Engineer: The target is a glutaredoxin domain-containing protein from Mucorales: MGLFSWFQKDNSQPTKGLDEIPQKTTCYHIEGFLSCAYFSTAVEVGDRLTAKYPNVKVDVSVYIREQWSERARELQNEFKTSQRTSPFIYEGCDSNQMELIGGYTDFAKKIKSVYKMNVPLD

The starting antibody Fv, with its heavy chain (HC) and light chain (LC) each numbered sequentially, is: VH: QVQLVQSGAEVKKPGASVKVSCKASGYIFVVYRINWVRQAPGQGLEWMGWIKPLLRSEDYAQKVQGRVTMTADTSTSTAYMDLRSLRSDDTAVYYCARRPDIPFSNALGVWGQGTTVTVSS VL: DIVMTQTPLSLSVTPGQPASISCKSSQSRLNKNRELRLYWYLQKPGQPPQLLIYEASNRASGVPDRFSGSGSGTDFTLKISRVEAEDVGIYYCMQNYRHRLTFGQGTKVEIK

Here is the predicted structure of the unmutated complex.
């Protein structure tokens, strides 16, 4: 009920300022495993972003738990981070210019700050 | 291989209901939207709505709002489109469709084979 | 709701000659990035639609390079540099706005 409830509350029409936001393309990558609740929540936040903002793109990579350990190590090495948790979220439209965001909490804080969008906290 | 396989043709009378199924395979079903698109004989494509299985969220085209329910059964990887109070102008081929395996794509890239629904008195 | 208008609605082409199909969305003064939400489909006789072009100009996998898409704002074009017999069918543009989809009326392409 909680996650579904906040999505229902955020189904309002776009704000007046939506088309006044700079129209730079922003690409988010959300990787995680299927049974992870934070991954599911991140995916829903990404979906609302792409619905509200034409220049926001989101790519989702889903793994089963057996596959996630190996993938998390690859990402950890690529981004030079201690993070192994799902979701693993980063941004960049160019494969040579990727920047780590972090886990769901880091993503949620960024989304709330940049877009003023109501997202589940914690 | 990603596949969407739909249920067989239906013949219905006005006022009845029809429920079309779309069984998905070759991917993790719950993460991706399933869109429904119909095409009346000799007519163009008309989007009807989508279901997102993960949280059972959905959205419908205004023309069918109130008459359609889209659902998903995650245990069988099957999406359903239930259209009620059928009229003769609901005669169409009904397709389910999903995004292609193209990063960031919001297109319809994988299509079911279509289900013919005929509504006649 | 957004309306997508295609012209022409029907096109007869001599094999090997070029073809051009226009797609115009109903006017919006809100942004200029509609190409990121514009797609082209071909529906061959007796088949489901198949994706040709995504995000206005990118060819889908397996689509011949004689197909090209262009345009921005509200005006988009699909071009076929040399029409072949296998290109016969109905071409649709589609716009995805807030995950709501709108198709054009279709353009029937025939060989004469």
């Amino acid at each position: 009920m909680g996650l579904f409830s906040w999505f229902q509350k955020d189904n309002s029409q776009p704000t007046k300022g939506l088309d006044e936001i700079p129209q730079k393309t922003t690409c988010y990558h959300i990787e995680g495993f299927l049974s992870c609740a934070y991954f599911s929540t991140a995916v829903e936040v990404g979906d609302r972003l792409t619905a509200k903002y034409p220049n926001v793109k989101v790519d989702v990579s889903v793994y089963i738990r057996e596959q996630w350990s190996e993938r998390a190590r690859e990402l950890q090495n690529e981004f030079k981070t201690s993070q192994r948790t799902s979701p693993f979220i980063y941004e960049g439209c160019d494969s040579n210019q990727m920047e780590l965001i972090g886990g769901y909490t880091d993503f949620a804080k960024k989304i709330k700050s940049v877009y003023k969008m109501n997202v589940p906290l914690d | 291989q990603v596949q969407l396989v739909q249920s067989g043709a239906e013949v219905k009378k006005p006022g009845a209901s029809v429920k079309v199924s779309c069984k998905a395979s070759g991917y993790i079903f719950v993460v991706y939207r399933i869109n429904w698109v119909r095409q009346a004989p000799g007519q163009g494509l008309e989007w009807m709505g989508w279901i997102k299985p993960l949280l059972r969220s959905e959205d419908y085209a205004q023309k069918v709002q109130g008459r359609v329910t889209m659902t998903a059964d995650t245990s069988t990887s099957t999406a359903y489109m239930d259209l009620r109070s059928l009229r003769s102008d609901d005669t169409a081929v009904y397709y389910c469709a999903r995004r292609p395996d193209i990063p960031f794509s919001n297109a319809l890239g994988v299509w079911g084979q279509g289900t013919t629904v005929t509504v006649s008195s | 709701d957004i309306v997508m208008t295609q012209t022409p609605l029907s096109l007869s082409v001599t094999p090997g000659q070029p073809a051009s199909i226009s797609c115009k969305s109903s006017q919006s003064r809100l942004n200029k990035n509609r190409e990121l939400r514009l797609y082209w489909y071909l529906q061959k006789p007796g088949q489901p639609p198949q994706l040709l072009i995504y995000e206005a100009s990118n060819r889908a996998s397996g689509v011949p390079d004689r197909f090209s898409g262009s345009g921005s704002g509200t005006d988009f074009t699909l071009k076929i540099s040399r029409v072949e017999a296998e290109d016969v069918g109905i071409y649709y543009c589609m716009q995805n706005y807030r995950h709501r989809l709108t198709f054009g009326q279709g353009t029937k392409v025939e060989i004469k």

Analyst: All structures and binding changes here are predicted by computation, not measured in a lab.

Engineer: What does LC Leu30 to His do?

Analyst: The leucine has no stable contact with the target, and the mutant ranks about level with the parent sequence, which stays. Histidine makes no lasting contact either.

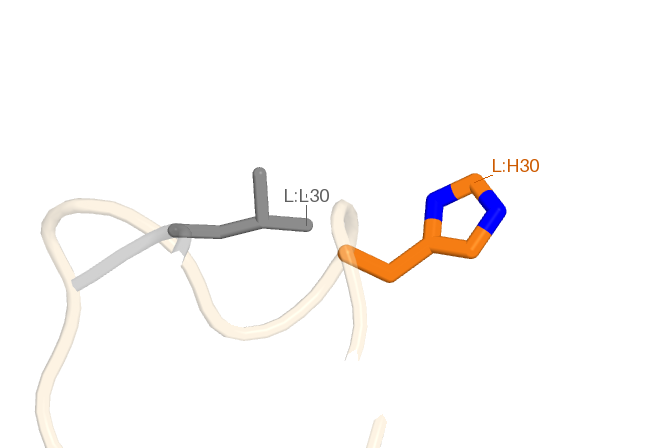
LC Leu30 (gray) to His (orange), with no target residue (blue in other close-ups) near enough to draw. Each close-up shows one of several predicted models, with close polar atoms joined by dashes; only those that persist from model to model count as bonds in the text.

Engineer: And HC Leu54 to Ser?

Analyst: This CDR-H2 leucine rests against Ser40 in a target helix. The mutant ranks lower. It cannot be placed reliably on the target, perhaps because serine offers too little nonpolar surface.

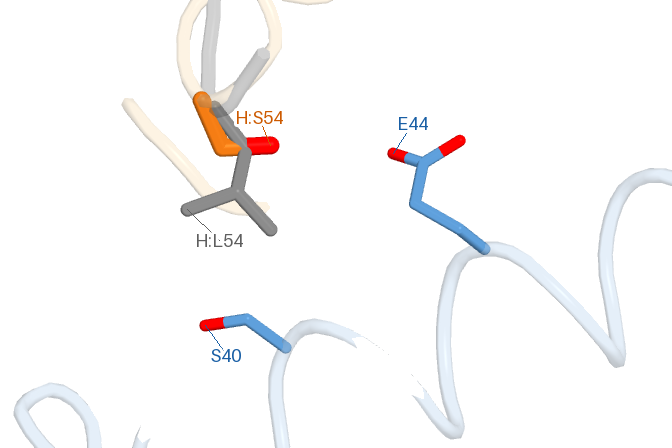
HC Leu54 to Ser, overlaid on the parent pose near target Ser40 and Glu44.

Engineer: What about HC Phe104 to Tyr?

Analyst: This CDR-H3 ring lies across the target's strands at Cys27, His29, Lys57, Val58 and Asp59. Computed binding goes down. The pose is uncertain, but the added hydroxyl may be hard to accommodate.

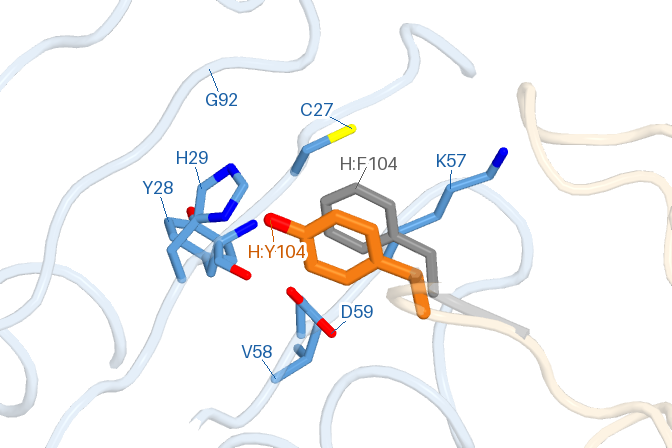
HC Phe104 to Tyr, overlaid on the parent pose near target Cys27, His29 and Lys57.

Engineer: How does HC Leu54 to Thr fare?

Analyst: Replacing the leucine beside target Ser40 this way is expected to hurt. No dependable pose emerges. Serine and threonine are both short and polar, suggesting a need for leucine's reach or hydrophobicity.

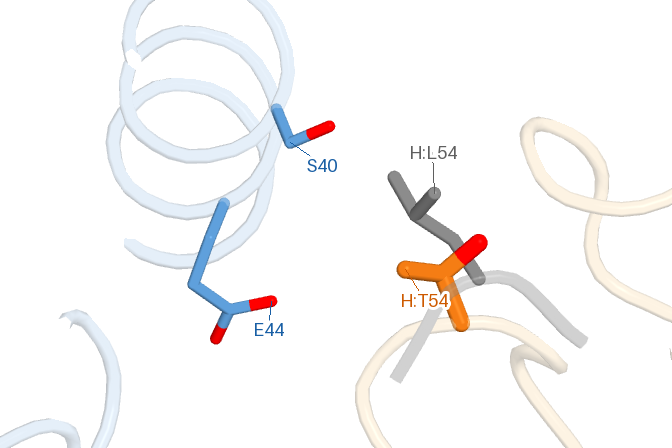
HC Leu54 to Thr, with target Ser40 and Glu44.

Engineer: And HC Phe104 to Ile?

Analyst: Without the ring on the target's strands, the mutant scores below the parent sequence. Its placement is unresolved. Hydrophobicity alone seems insufficient, as a branched side chain cannot mimic a flat ring.

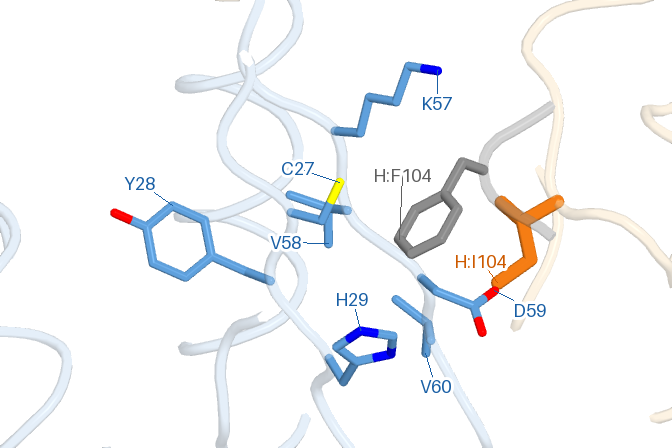
HC Phe104 to Ile, overlaid on the parent pose near target His29, Val58 and Asp59.

Engineer: What happens with LC Tyr97 to Leu?

Analyst: The tyrosine, in CDR-L3, has no consistent target contact. This mutant ranks far higher and becomes the parent sequence. Leucine meets target Pro54, while HC Lys52 settles against target Asp47 and LC His99 against target Thr50. The smaller side chain probably fits the proline's nonpolar ring better.

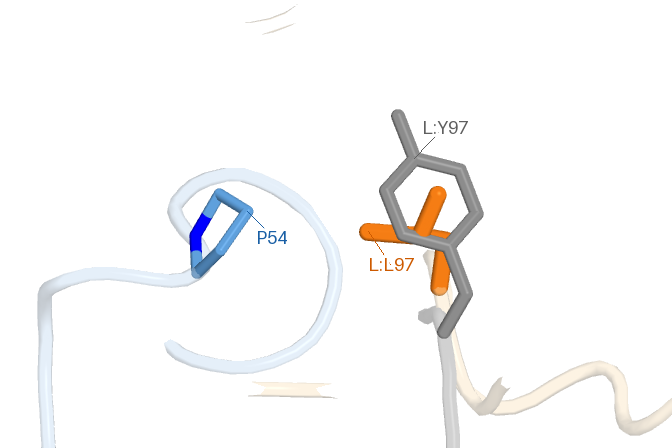
LC Tyr97 to Leu, with target Pro54.

Engineer: And LC Leu36 to Met?

Analyst: This CDR-L1 leucine sits against Asn55 in a target loop. Computed binding goes down sharply. Methionine holds no contact and the pose shifts. LC Arg37 gains a hydrogen bond to the target's Val56 backbone, but LC His99 loses its bond to the target's Asp47 backbone and its packing against Thr50. Leucine's particular shape may help seat the light chain.

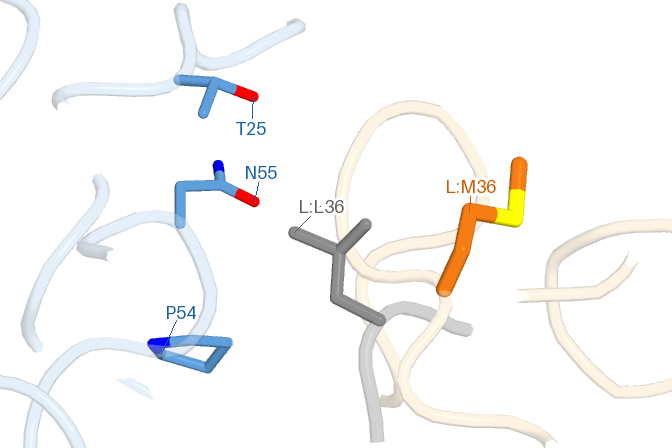
LC Leu36 to Met, with target Thr25, Pro54 and Asn55.

Engineer: What about HC Arg99 to Ile together with LC Arg98 to Pro?

Analyst: HC Arg99 forms a salt bridge with target Asp59, and LC Arg98 grazes target Ala51. The pair ranks far lower. There is no trustworthy pose, and either the lost charge pairing or proline's constraint on the loop could be responsible.

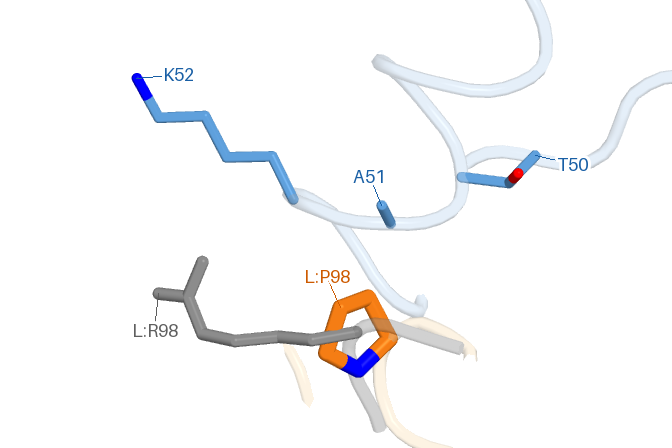
LC Arg98 to Pro, overlaid on the parent pose near target Thr50, Ala51 and Lys52.

Engineer: And HC Asn106 to Ile?

Analyst: This CDR-H3 asparagine makes no persistent target contact. The mutant scores above the parent sequence and replaces it. Isoleucine makes none either, though LC Arg37 gains hydrogen bonds to the target backbone at Tyr53 and Val56, and HC Lys52 loses its packing against target Asp47. The benefit may be indirect, through loop shape.

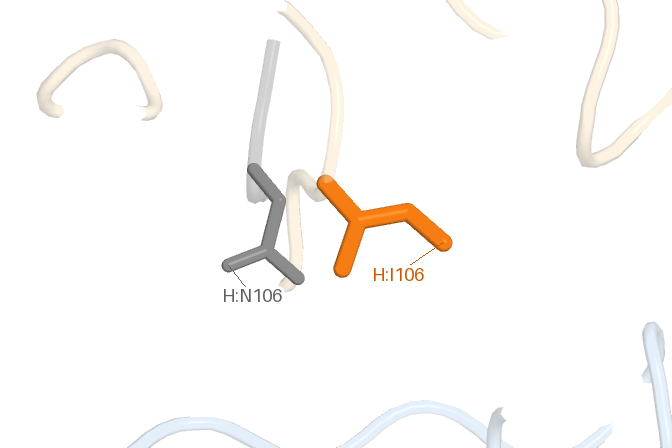
HC Asn106 to Ile, with no target residue near enough to draw.

Engineer: How about HC Pro103 to Gly?

Analyst: The proline only brushes target Asp59. The edit is expected to hurt greatly, and it leaves the pose undetermined. Flexible glycine may loosen the loop that presents HC Phe104.

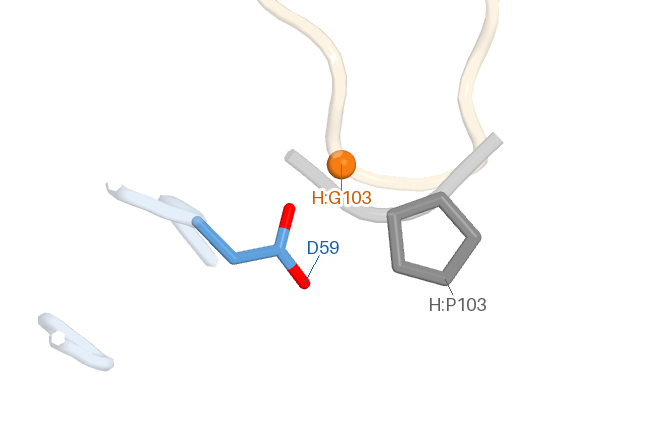
HC Pro103 to Gly, overlaid on the parent pose near target Asp59.

Engineer: And LC Arg29 to Met?

Analyst: This CDR-L1 arginine has no regular partner on the target. The mutant ranks far lower and cannot be reliably positioned. The contacts do not explain why.

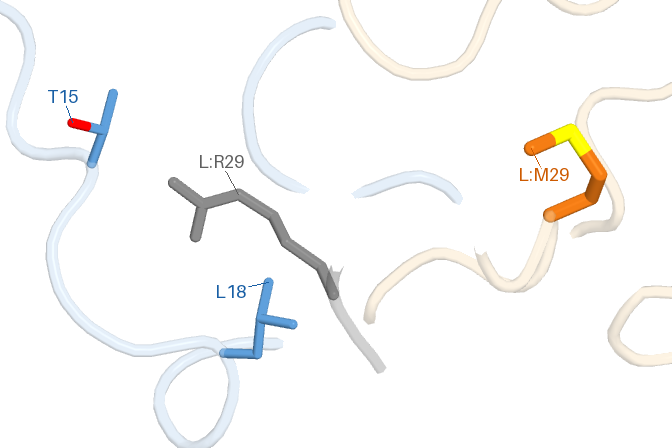
LC Arg29 to Met, overlaid on the parent pose near target Thr15 and Leu18.

Engineer: What about HC Leu55 to Asn with HC Phe104 to Asn?

Analyst: The leucine touches target Phe4 and Glu44. The phenylalanine covers the strands, and its backbone hydrogen-bonds to target Asp59. Computed binding goes down steeply, with no credible pose. Making both side chains polar probably sacrifices packing, though their shares cannot be separated.

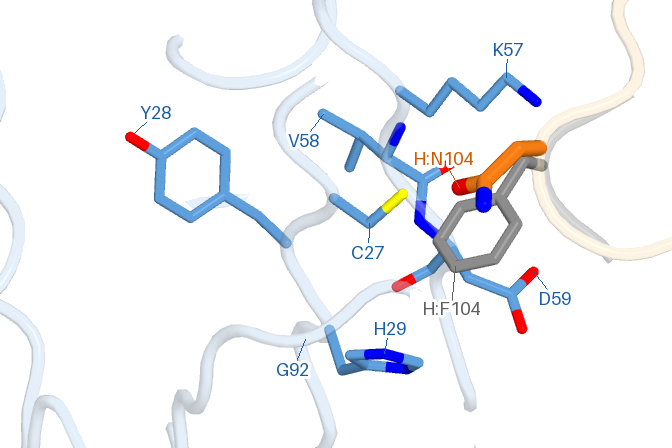
HC Phe104 to Asn, overlaid on the parent pose near target Cys27, His29 and Asp59.

Engineer: And HC Phe104 to Trp?

Analyst: The existing ring spans the target patch around His29 and Val58. Tryptophan scores far below it. The complex has no settled arrangement, and the larger ring may simply not fit.

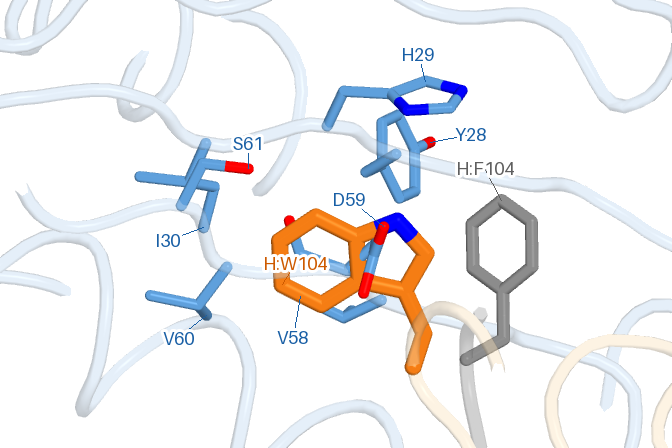
HC Phe104 to Trp, overlaid on the parent pose near target His29, Val58 and Asp59.

Engineer: What do HC Arg33 to Met and LC Leu36 to Val do together?

Analyst: The CDR-H1 arginine forms a salt bridge with target Asp47, and the leucine contacts target Pro54 and Asn55. The mutant ranks much lower. Neither replacement keeps a stable contact and the binder shifts. CDR-H2 gains some packing along the helix, but HC Lys52 loses its salt bridge to target Glu44, and LC Leu97 leaves target Pro54. Either edit could be the cause.

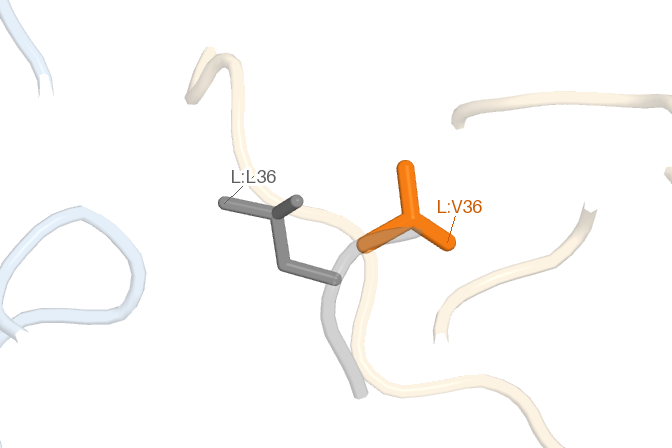
LC Leu36 to Val, with the old binder overlaid on the new pose and no target residue near enough to draw.

Engineer: And HC Phe104 to Met with LC Leu36 to Glu?

Analyst: These residues cover the target's strands and its Pro54 and Asn55, respectively. Together the edits are expected to hurt badly. Methionine misses target His29, glutamate misses target Asn55, and in the altered pose HC Arg99 loses its salt bridge to target Asp59. Poorer fit at either site might explain it.

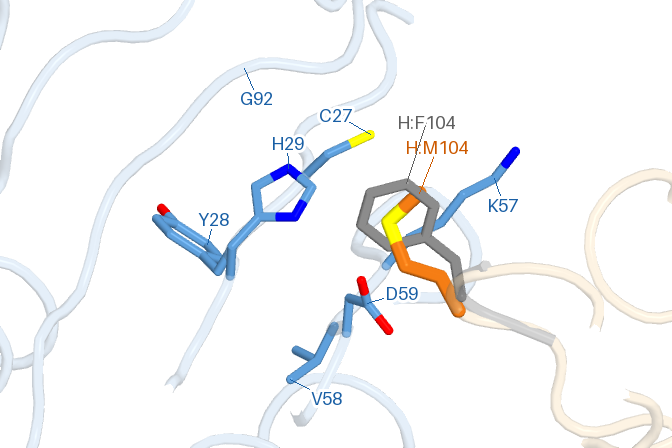
HC Phe104 to Met, with target Cys27, His29, Lys57 and Asp59.

Engineer: What about HC Lys52 to Tyr with LC Arg34 to Ala?

Analyst: The lysine forms salt bridges with target Glu44 and Asp47, while the arginine has no lasting contact. Computed binding goes up greatly, and both edits join the parent sequence. Tyrosine lies against target Asp47, and alanine stays out of steady contact. HC Leu54 moves from target Ser40 to Val43, and HC Leu55 gains target Val43 and Asp47. Packing is lost between HC Val30 and target Leu34, and between LC Arg37 and target Thr50. Snug helix packing may outweigh salt bridges, but neither edit can be credited alone.

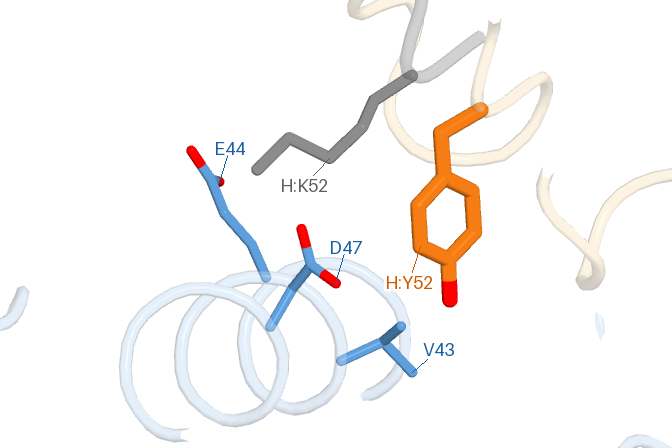
HC Lys52 to Tyr, with target Val43, Glu44 and Asp47.

Engineer: And HC Phe104 to Ser?

Analyst: The ring still covers target Cys27, His29 and Lys57 through Asp59. The mutant ranks lower. Serine keeps the Lys57 contact and the backbone bond to Asp59, and adds a side-chain hydrogen bond there, which apparently cannot replace the ring's broad packing. LC Asn33 also loses its packing against target Asn55, and LC Arg37 its bond to the target's Pro54 backbone.

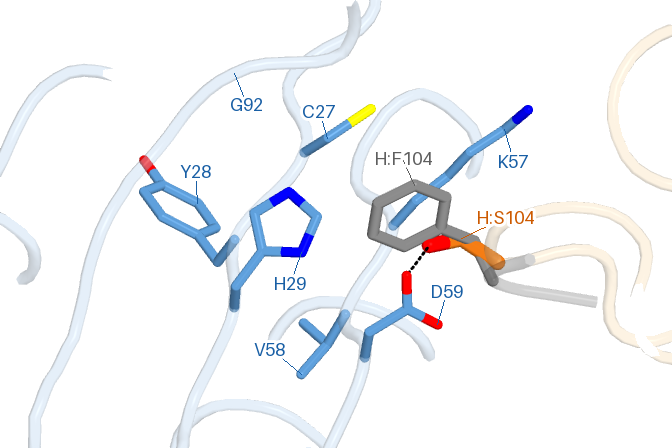
HC Phe104 to Ser, with target His29, Lys57 and Asp59.

Engineer: Which design ranks highest overall?

Analyst: The one carrying LC Tyr97 to Leu, HC Asn106 to Ile, HC Lys52 to Tyr and LC Arg34 to Ala. It scores far above the start, with a confidently predicted interface: VH: QVQLVQSGAEVKKPGASVKVSCKASGYIFVVYRINWVRQAPGQGLEWMGWIYPLLRSEDYAQKVQGRVTMTADTSTSTAYMDLRSLRSDDTAVYYCARRPDIPFSIALGVWGQGTTVTVSS VL: DIVMTQTPLSLSVTPGQPASISCKSSQSRLNKNAELRLYWYLQKPGQPPQLLIYEASNRASGVPDRFSGSGSGTDFTLKISRVEAEDVGIYYCMQNLRHRLTFGQGTKVEIK

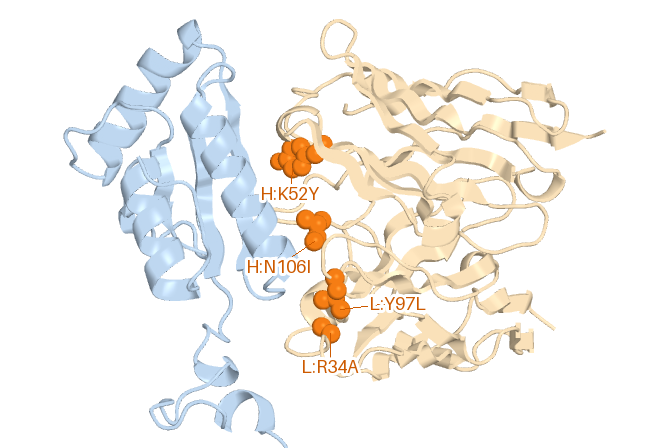
The final complex, with the target pale blue, the binder pale orange and side chains that differ from the start as orange spheres.

Engineer: What does this target want from a binder?

Analyst: On the target's strands, the predictions favor phenylalanine at HC 104, flanked by salt bridges from HC Arg99 to target Asp59 and from LC Glu55 to target Lys57. Along the target helix at Val43 and Asp47, they favor leucines at HC 54 and 55, the positive charge of HC Arg33, and aromatic HC Tyr52, assessed only alongside LC Ala34. The target loop around Pro54 suits leucines at LC 36 and 97, with LC Arg37 and LC His99 supplying hydrogen bonds nearby. HC Ile106 is preferred despite having no steady contact.

The predictions argue against short polar residues at HC 54, every replacement tried at HC 104, methionine at LC 36 or LC 29, and glycine at HC 103. Those last two positions suggest that having little contact does not make a residue safe to edit.